A histidine on one strand of the target lies amid the binding site, with a glycine-serine loop just before it and a lysine just beyond. The target is a type II toxin-antitoxin system HicA family toxin from Actinomycetes, and its designed partner is a 90-residue minibinder. Every complex described here is a computed model, and every binding outcome is a prediction rather than a measurement.

Target sequence: MKARDFLKVLRVAGWTPGRTVGSHTKWQCPGDIHTVPVPDGHRMISPGVIRSVTARIDGCDCSTDPKDKKEASK

Starting binder sequence: GNGKKIEVKGVTFYYDLDEPFLDIRMPKKYVKKVEKIAKKFAKKHDIDINIEDGKIALNLYGKKLKYSKKDVIKLIKKLIKKVKKLVKSQ

Structure prediction before any mutation:
């Protein structure tokens, strides 16, 4: 899968890119609780990496409903 | 950002211990041998790997590994040591 297409998946899920080191960028969840390093310095992302990053996104409640952070109430 | 950088004989390692990953970049002359080492290492430890010609990315937060900080340090140092031995043996 092309990296630019996978990055669209991250952005649609509400994740934002942070600091880049080498070929990895640390993406942050909408609640700013979780991060996942993504090798978006590569043109193509392997199925294994896609699967592991997607699992981190799906396991993060913050991407759909930030539970223990009340960002809107502050 | 706590990324680290090490360079040995044109091979560059970038790594992070908090959200653990390791990047390896190398000249074309080492690509075939270094990719072989990295693939075997990733398979042995169930680490997700992404390979492009001359660029290797390992995600050490793989689905089967329980990474303590000490375990991440050991894995990163072990792979770097294997690649250094190969490059210095030329």
């Amino acid at each position: 899968m092309k990296a630019r297409d996978f990055l669209k998946v991250l952005r649609v899920a509400g994740w934002t890119p942070g600091r880049t080191v080498g070929s990895h960028t640390k993406w942050q969840c909408p609640g700013d609780i979780h991060t996942v390093p993504v090798p978006d310095g590569h043109r193509m992302i392997s199925p294994g990496v896609i699967r592991s990053v997607t699992a981190r996104i799906d396991g993060c409640d913050c991407s759909t409903d930030p539970k223990d952070k009340k960002e809107a109430s502050k | 950002g706590n990324g680290k950088k090490i360079e040995v004989k044109g091979v560059t390692f970038y790594y992070d211990l908090d959200e653990p990953f390791l990047d390896i970049r190398m000249p074309k002359k080492y690509v075939k041998k270094v990719e072989k080492i990295a693939k075997k290492f990733a398979k042995k430890h169930d680490i997700d790997i992404n390979i492009e010609d001359g660029k290797i990315a390992l995600n050490l937060y793989g689905k089967k590994l329980k990474y303590s900080k000490k375990d991440v340090i050991k894995l990163i140092k072990k792979l770097i040591k294997k690649v250094k031995k190969l490059v210095k043996s030329q």

That histidine, H24, initially meets binder residues F21, D23 and N59. The binder's second and third strands lie against the target from V21 to K26, its fourth strand follows the target loop containing H42, R43 and M44, and its second helix reaches target P37. Each trial mutates the best design so far.

## Trial 1: E19Y/N59D

Binder E19, in a loop, contacts target K26 and P37, hydrogen-bonds to T35 and forms a salt bridge with R56. Binder N59, on the fifth strand, hydrogen-bonds to target H24. Together, E19Y/N59D is predicted to help binding, and both mutations are carried forward.

Y19 keeps the old contacts except the salt bridge, while D59 keeps its hydrogen bond and settles against target H24 and V49. Binder D48 and I49 lose contacts nearby. A carboxylate may suit the histidine better than an amide, but this trial cannot separate the mutations.

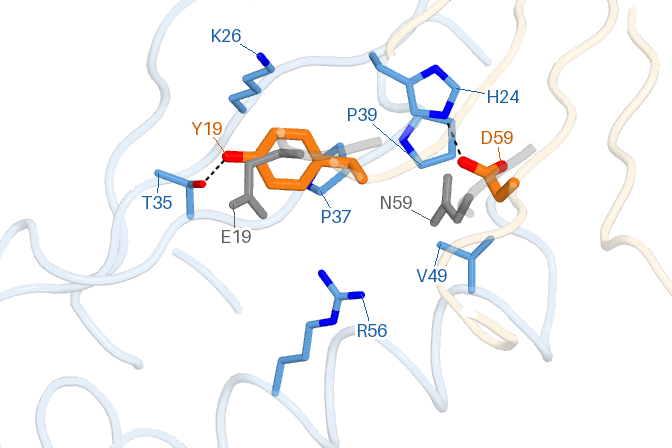
E19Y/N59D, with old side chains in gray, new ones in orange, and target residues including H24, K26, T35 and R56 in blue. Dashes in these pictures mark polar contacts in a single prediction; the text follows the consensus of the predictions, so the two can differ.

## Trial 2: E52Y

On the binder's fourth strand, E52 rests against target H42 and R43 and hydrogen-bonds to the backbone of R43 and M44. Given E52Y, the binder is expected to bind far worse, so E52 stays.

The variant cannot be placed reliably on the target. A carboxylate is well suited to accepting hydrogen bonds from backbone amides, an arrangement that a bulky phenol probably cannot reproduce.

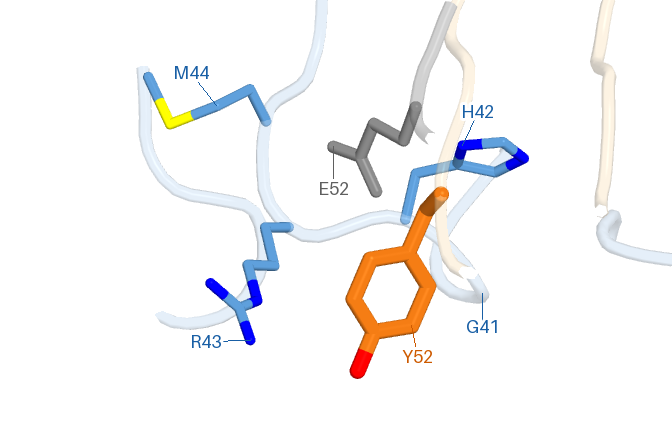
E52Y beside target G41, H42, R43 and M44.

## Trial 3: G3L/D16W

Binder G3, on the first strand, only grazes target V21, while D16, on the second, forms a salt bridge with target K26. The computed verdict on G3L/D16W is much weaker binding, and neither mutation is kept.

No dependable complex emerges. Tryptophan cannot form the salt bridge, and either larger side chain could crowd the interface, so the loss cannot be assigned to one alone.

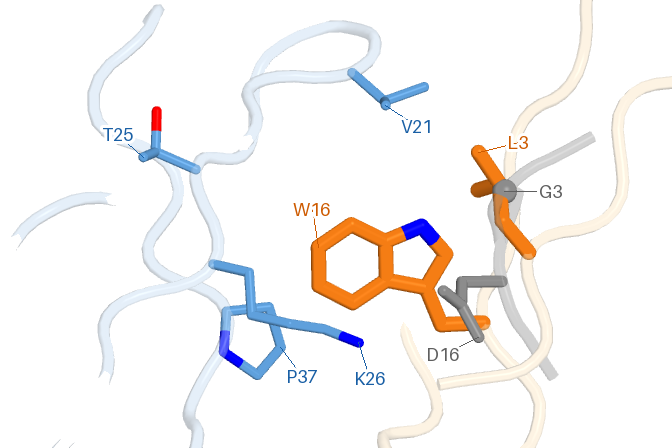
G3L/D16W with target V21, T25, K26 and P37.

## Trial 4: Y61F

Y61, on the binder's second helix, hydrogen-bonds to the backbone of target P37 and now lies against P37, S52 and V53. In the Y61F variant, predicted recognition of the target is better, and the mutation is adopted.

F61 contacts target V36, P37, S52 and R56. Binder D48 also regains target V49, and binder D59 reaches target P39. Removing the hydroxyl plausibly frees the ring to fit this partly nonpolar patch, outweighing the lost hydrogen bond.

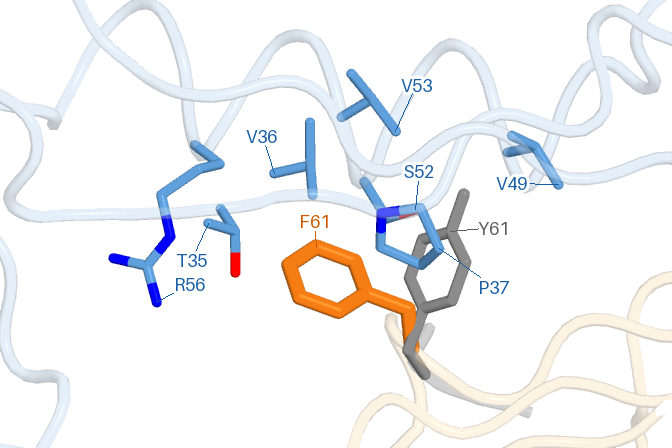
Y61F among target residues including V36, P37, S52 and R56.

## Trial 5: K4R/D59S

Binder K4, on the first strand, has no lasting target contact, whereas D59 hydrogen-bonds to target H24 and sits against H24, P39 and V49. In the presence of K4R/D59S, modelled binding appears essentially unaffected, and the best design so far stands.

R4 brushes target V21, and S59 retains only the hydrogen bond to H24. Binder D23 and N50 gain contacts, while F21 loses target P37. Serine may be an adequate partner for the histidine, although compensation by R4 cannot be excluded.

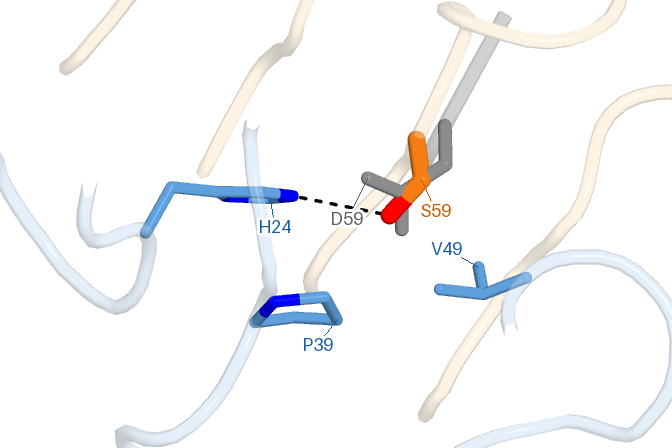
D59S with target H24, P39 and V49.

## Trial 6: K5E/Y30F

Neither K5, on the binder's first strand, nor Y30, on its first helix, touches the target consistently. The K5E/Y30F pair is predicted to hurt binding and is dropped.

The new residues make no steady contact either, yet binder Y14 loses target V21 and binder F61 loses target R56. An indirect effect on the fold is possible, but direct contacts do not explain the result.

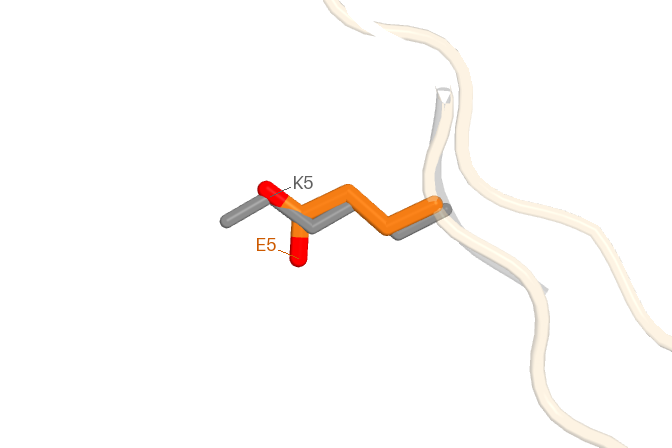
K5E, with no target residue close enough to be drawn.

## Trial 7: A57E

Binder A57, on the fifth strand, sits against target H42. With A57E, the binder is expected to bind much more poorly, and alanine is retained.

The model settles on no reliable binding arrangement. Glutamate is probably too long and too polar for a space occupied by a methyl group, and it adds charge near the binder's own D59.

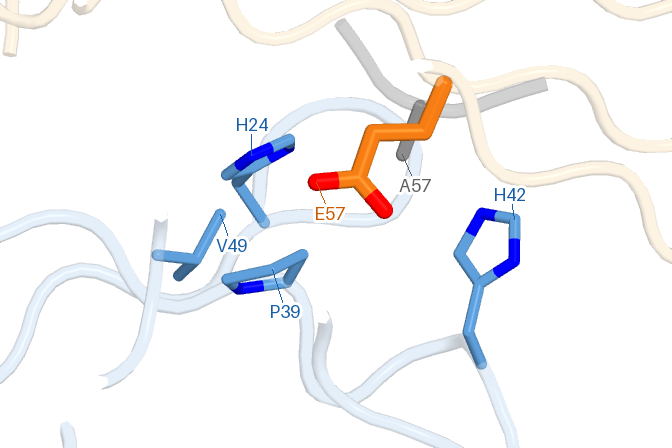
A57E with target H24, P39, H42 and V49.

## Trial 8: D59A

Binder D59 supplies a hydrogen bond to target H24 and also touches P39 and V49. For D59A, the verdict is a large predicted loss of binding, so aspartate remains.

A59 has no persistent contact with the target. Elsewhere, binder Y19 trades target K26 for R56, and binder A57 loses target H42, among other shifts. Set beside the serine variant, this suggests that the histidine needs a polar partner here.

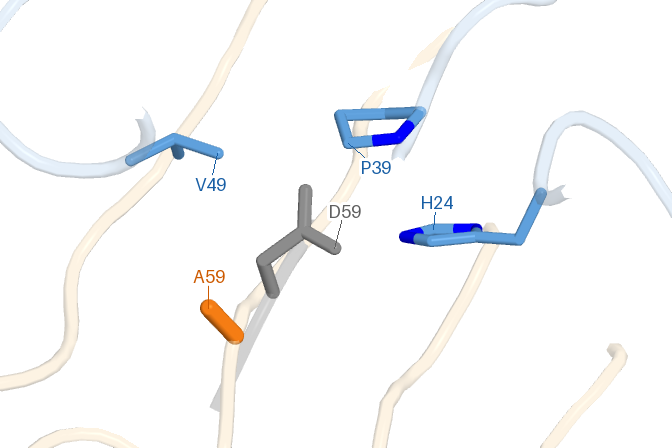
D59A beside target H24, P39 and V49.

## Trial 9: N50S/E52S

On the binder's fourth strand, N50 hydrogen-bonds to target H42 and the M44 backbone, while E52 holds the backbone of target R43 and M44. In the N50S/E52S variant, computed recognition is far poorer, and the pair is discarded.

S50 touches target H42 and S52 hydrogen-bonds to it, but the bonds to the loop backbone disappear. Serine seems too short to reach them, though each mutation's share of the loss is unknown.

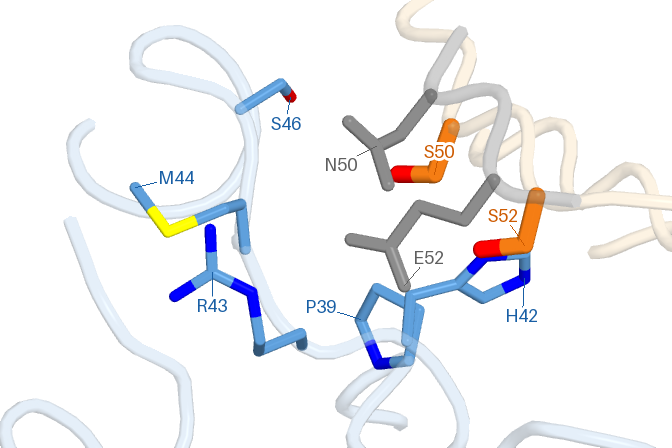
N50S/E52S with target P39, H42, R43, M44 and S46.

## Trial 10: N50L

Here binder N50, the hydrogen-bond partner of target H42 and the M44 backbone, changes alone. With N50L present, predicted binding appears diminished, and asparagine stays.

L50 spreads across target P39, H42, M44, I45 and S46, and binder E52 gains a hydrogen bond to H42. Leucine resembles asparagine in size, but its broader contact apparently does not repay the loss of the amide's hydrogen bonds.

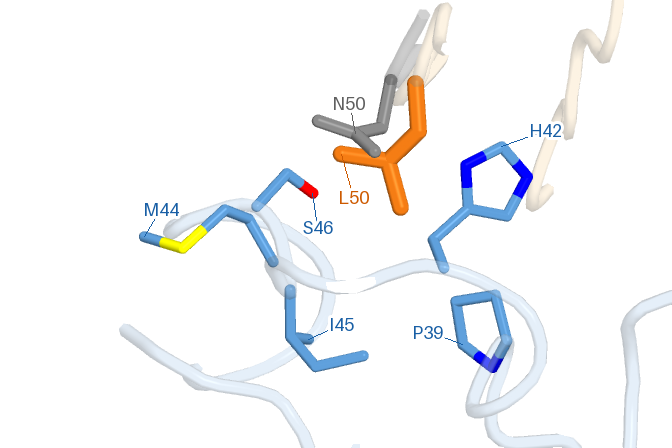
N50L among target P39, H42, M44, I45 and S46.

## Trial 11: E52L

Binder E52 combines side-chain contact with target H42 and R43 with hydrogen bonds to the R43 and M44 backbone. E52L is predicted to hurt binding severely and is not kept.

As with tyrosine, no trustworthy placement results. Every variant that removes this glutamate fares badly, which suggests that the loop calls for both its reach and its carboxylate.

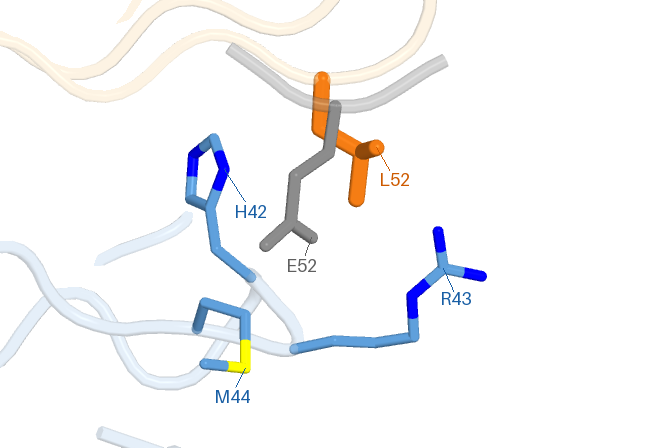
E52L beside target H42, R43 and M44.

## Trial 12: D59N

Binder D59, hydrogen-bonded to target H24 and close against P39 and V49, reverts to the starting residue. If given D59N, the binder is expected to bind far worse, so D59 is retained.

N59 still hydrogen-bonds to target H24 but loses the surrounding close contacts, while binder D48 and I49 recover hydrogen bonds to target S52 and S46, respectively. This supports a role for N59D in the first trial. A hydrogen bond alone seems insufficient, and since neutral serine is tolerated alongside K4R, fit may matter as well as charge.

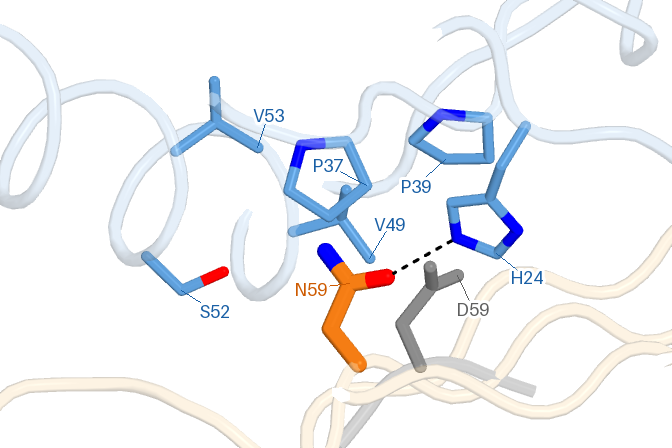
D59N among target residues including H24, P39 and V49.

## Trial 13: I49H

I49, on the binder's fourth strand, makes only glancing contact with target S46. The computed verdict on I49H is steady binding, and the best design so far is unchanged.

H49 is just as marginal, although binder N50 loses its bond to the target M44 backbone and binder D59 loses target P39. The side chain at this position probably contributes little to the interface.

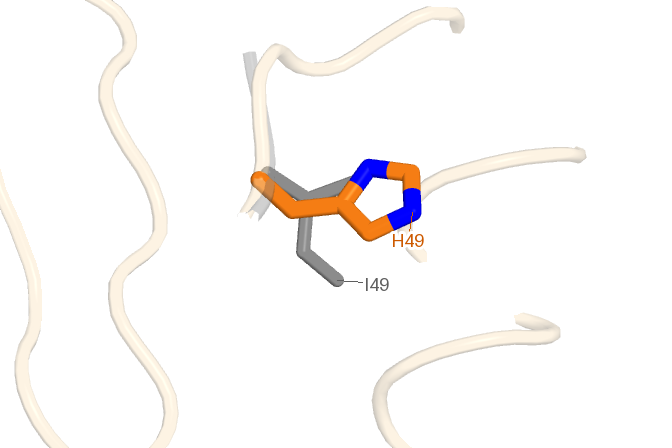
I49H, with no target residue near enough to appear.

## Trial 14: D16I

Binder D16 pairs its negative charge with target K26. In the D16I variant, modelled recognition is much poorer, and aspartate stays.

I16 leans on target V21, and binder Y19 gains contact with target V36, but the salt bridge is gone. Nonpolar contact appears to be a poor substitute for pairing with the lysine, which may also account for some of the loss with G3L/D16W.

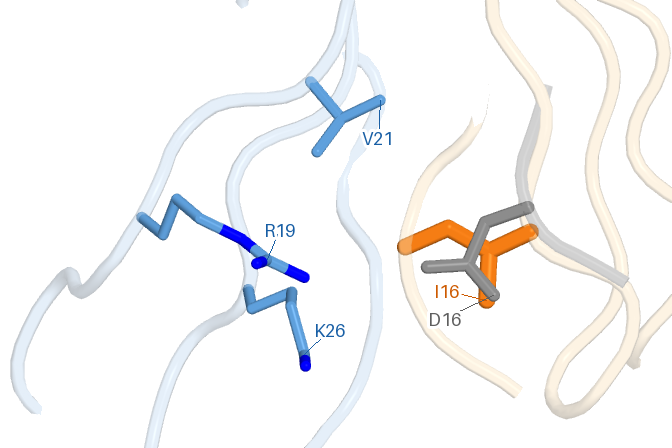
D16I with target R19, V21 and K26.

## Trial 15: G3E

Binder G3 has no side chain and scarcely reaches target V21. In the presence of G3E, predicted binding appears enhanced, and the mutation joins the best design so far.

E3 forms salt bridges with target R19 and K26 and lies along V21 and K26. Glutamate likely succeeds by extending a negative charge into this basic patch while the existing contacts remain in place.

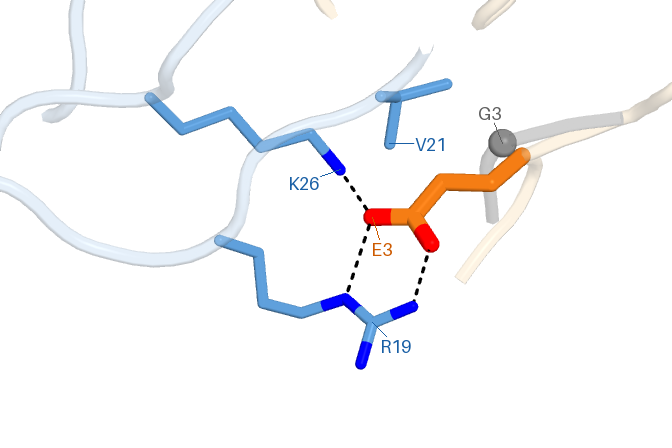
G3E beside target R19, V21 and K26.

## Trial 16: F61Y

Binder F61 now rests on target V36, P37 and S52. Restoring the hydroxyl through F61Y is predicted to hurt binding, so phenylalanine remains.

Y61 recovers its hydrogen bond to the target P37 backbone and touches P37, S52 and V53, but leaves V36. This mirrors the fourth trial and strengthens the inference that the seating of the ring matters more than that bond.

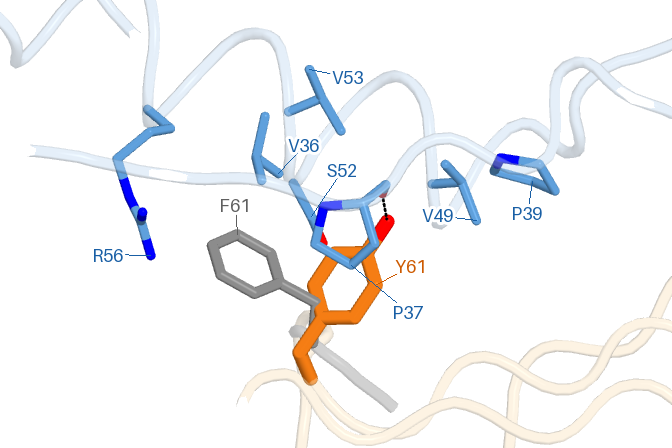
F61Y among target residues including V36, P37, S52 and V53.

## Trial 17: Y19F

Binder Y19 lies against target K26, T35 and P37, by now without its earlier hydrogen bond to T35. Given Y19F, the binder is expected to bind about as well as before, and tyrosine is kept.

F19 touches the same target residues, suggesting that the ring provides the contact and the hydroxyl adds little.

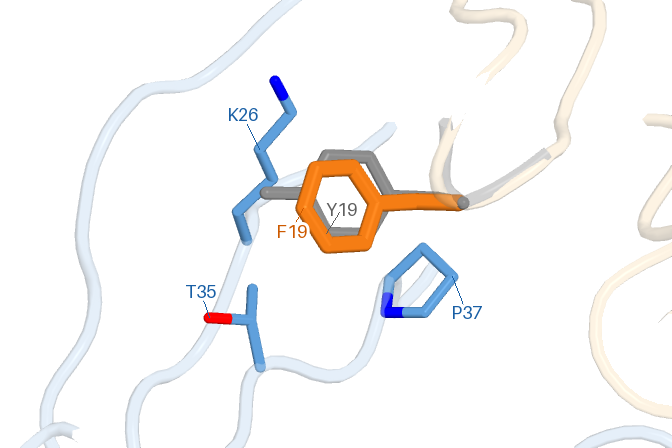
Y19F with target K26, T35 and P37.

## The final design and the target's preferences

The best design overall comes from trial 15 and carries G3E/E19Y/N59D/Y61F. It is predicted to bind far better than the starting design, and its interface is modelled with confidence.

Final binder sequence: GNEKKIEVKGVTFYYDLDYPFLDIRMPKKYVKKVEKIAKKFAKKHDIDINIEDGKIALDLFGKKLKYSKKDVIKLIKKLIKKVKKLVKSQ

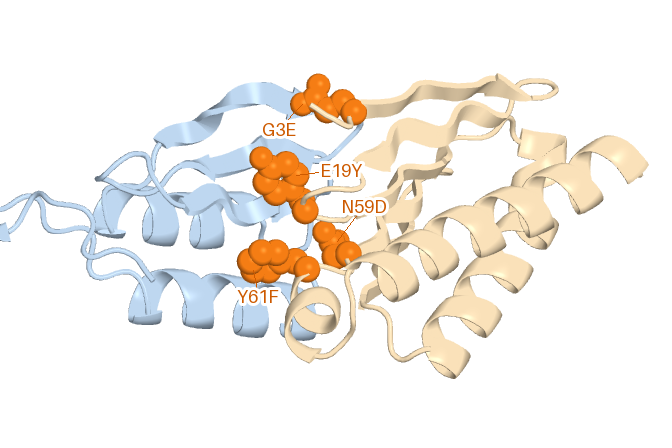
The whole final complex, with the target in pale blue, the binder in pale orange and side chains that differ from the start as orange spheres.

The predictions favor a binder that offers well-placed carboxylates across the site. Binder E3 and D16 meet the basic patch of target R19 and K26, binder D59 partners target H24, and binder E52, supported by the amide of N50, holds the backbone of the target loop at R43 and M44. Serine may serve at position 59, though it is tested only with K4R.

Between these polar anchors, the models prefer phenylalanine to tyrosine at binder position 61, against target V36 and P37, and a small alanine to glutamate at 57. Either tyrosine or phenylalanine suits position 19, and 49 tolerates histidine. Binder Y14, F21, D23 and R25 cover the target from V21 to H24, but their preferences are untested.

The predictions argue against hydrophobic or aromatic replacements at binder positions 16 and 52, leucine at 50, shortening 50 and 52 together, and alanine or asparagine at 59. They favor matching each side chain to the charge, backbone or nonpolar surface opposite it over simply touching more of the target.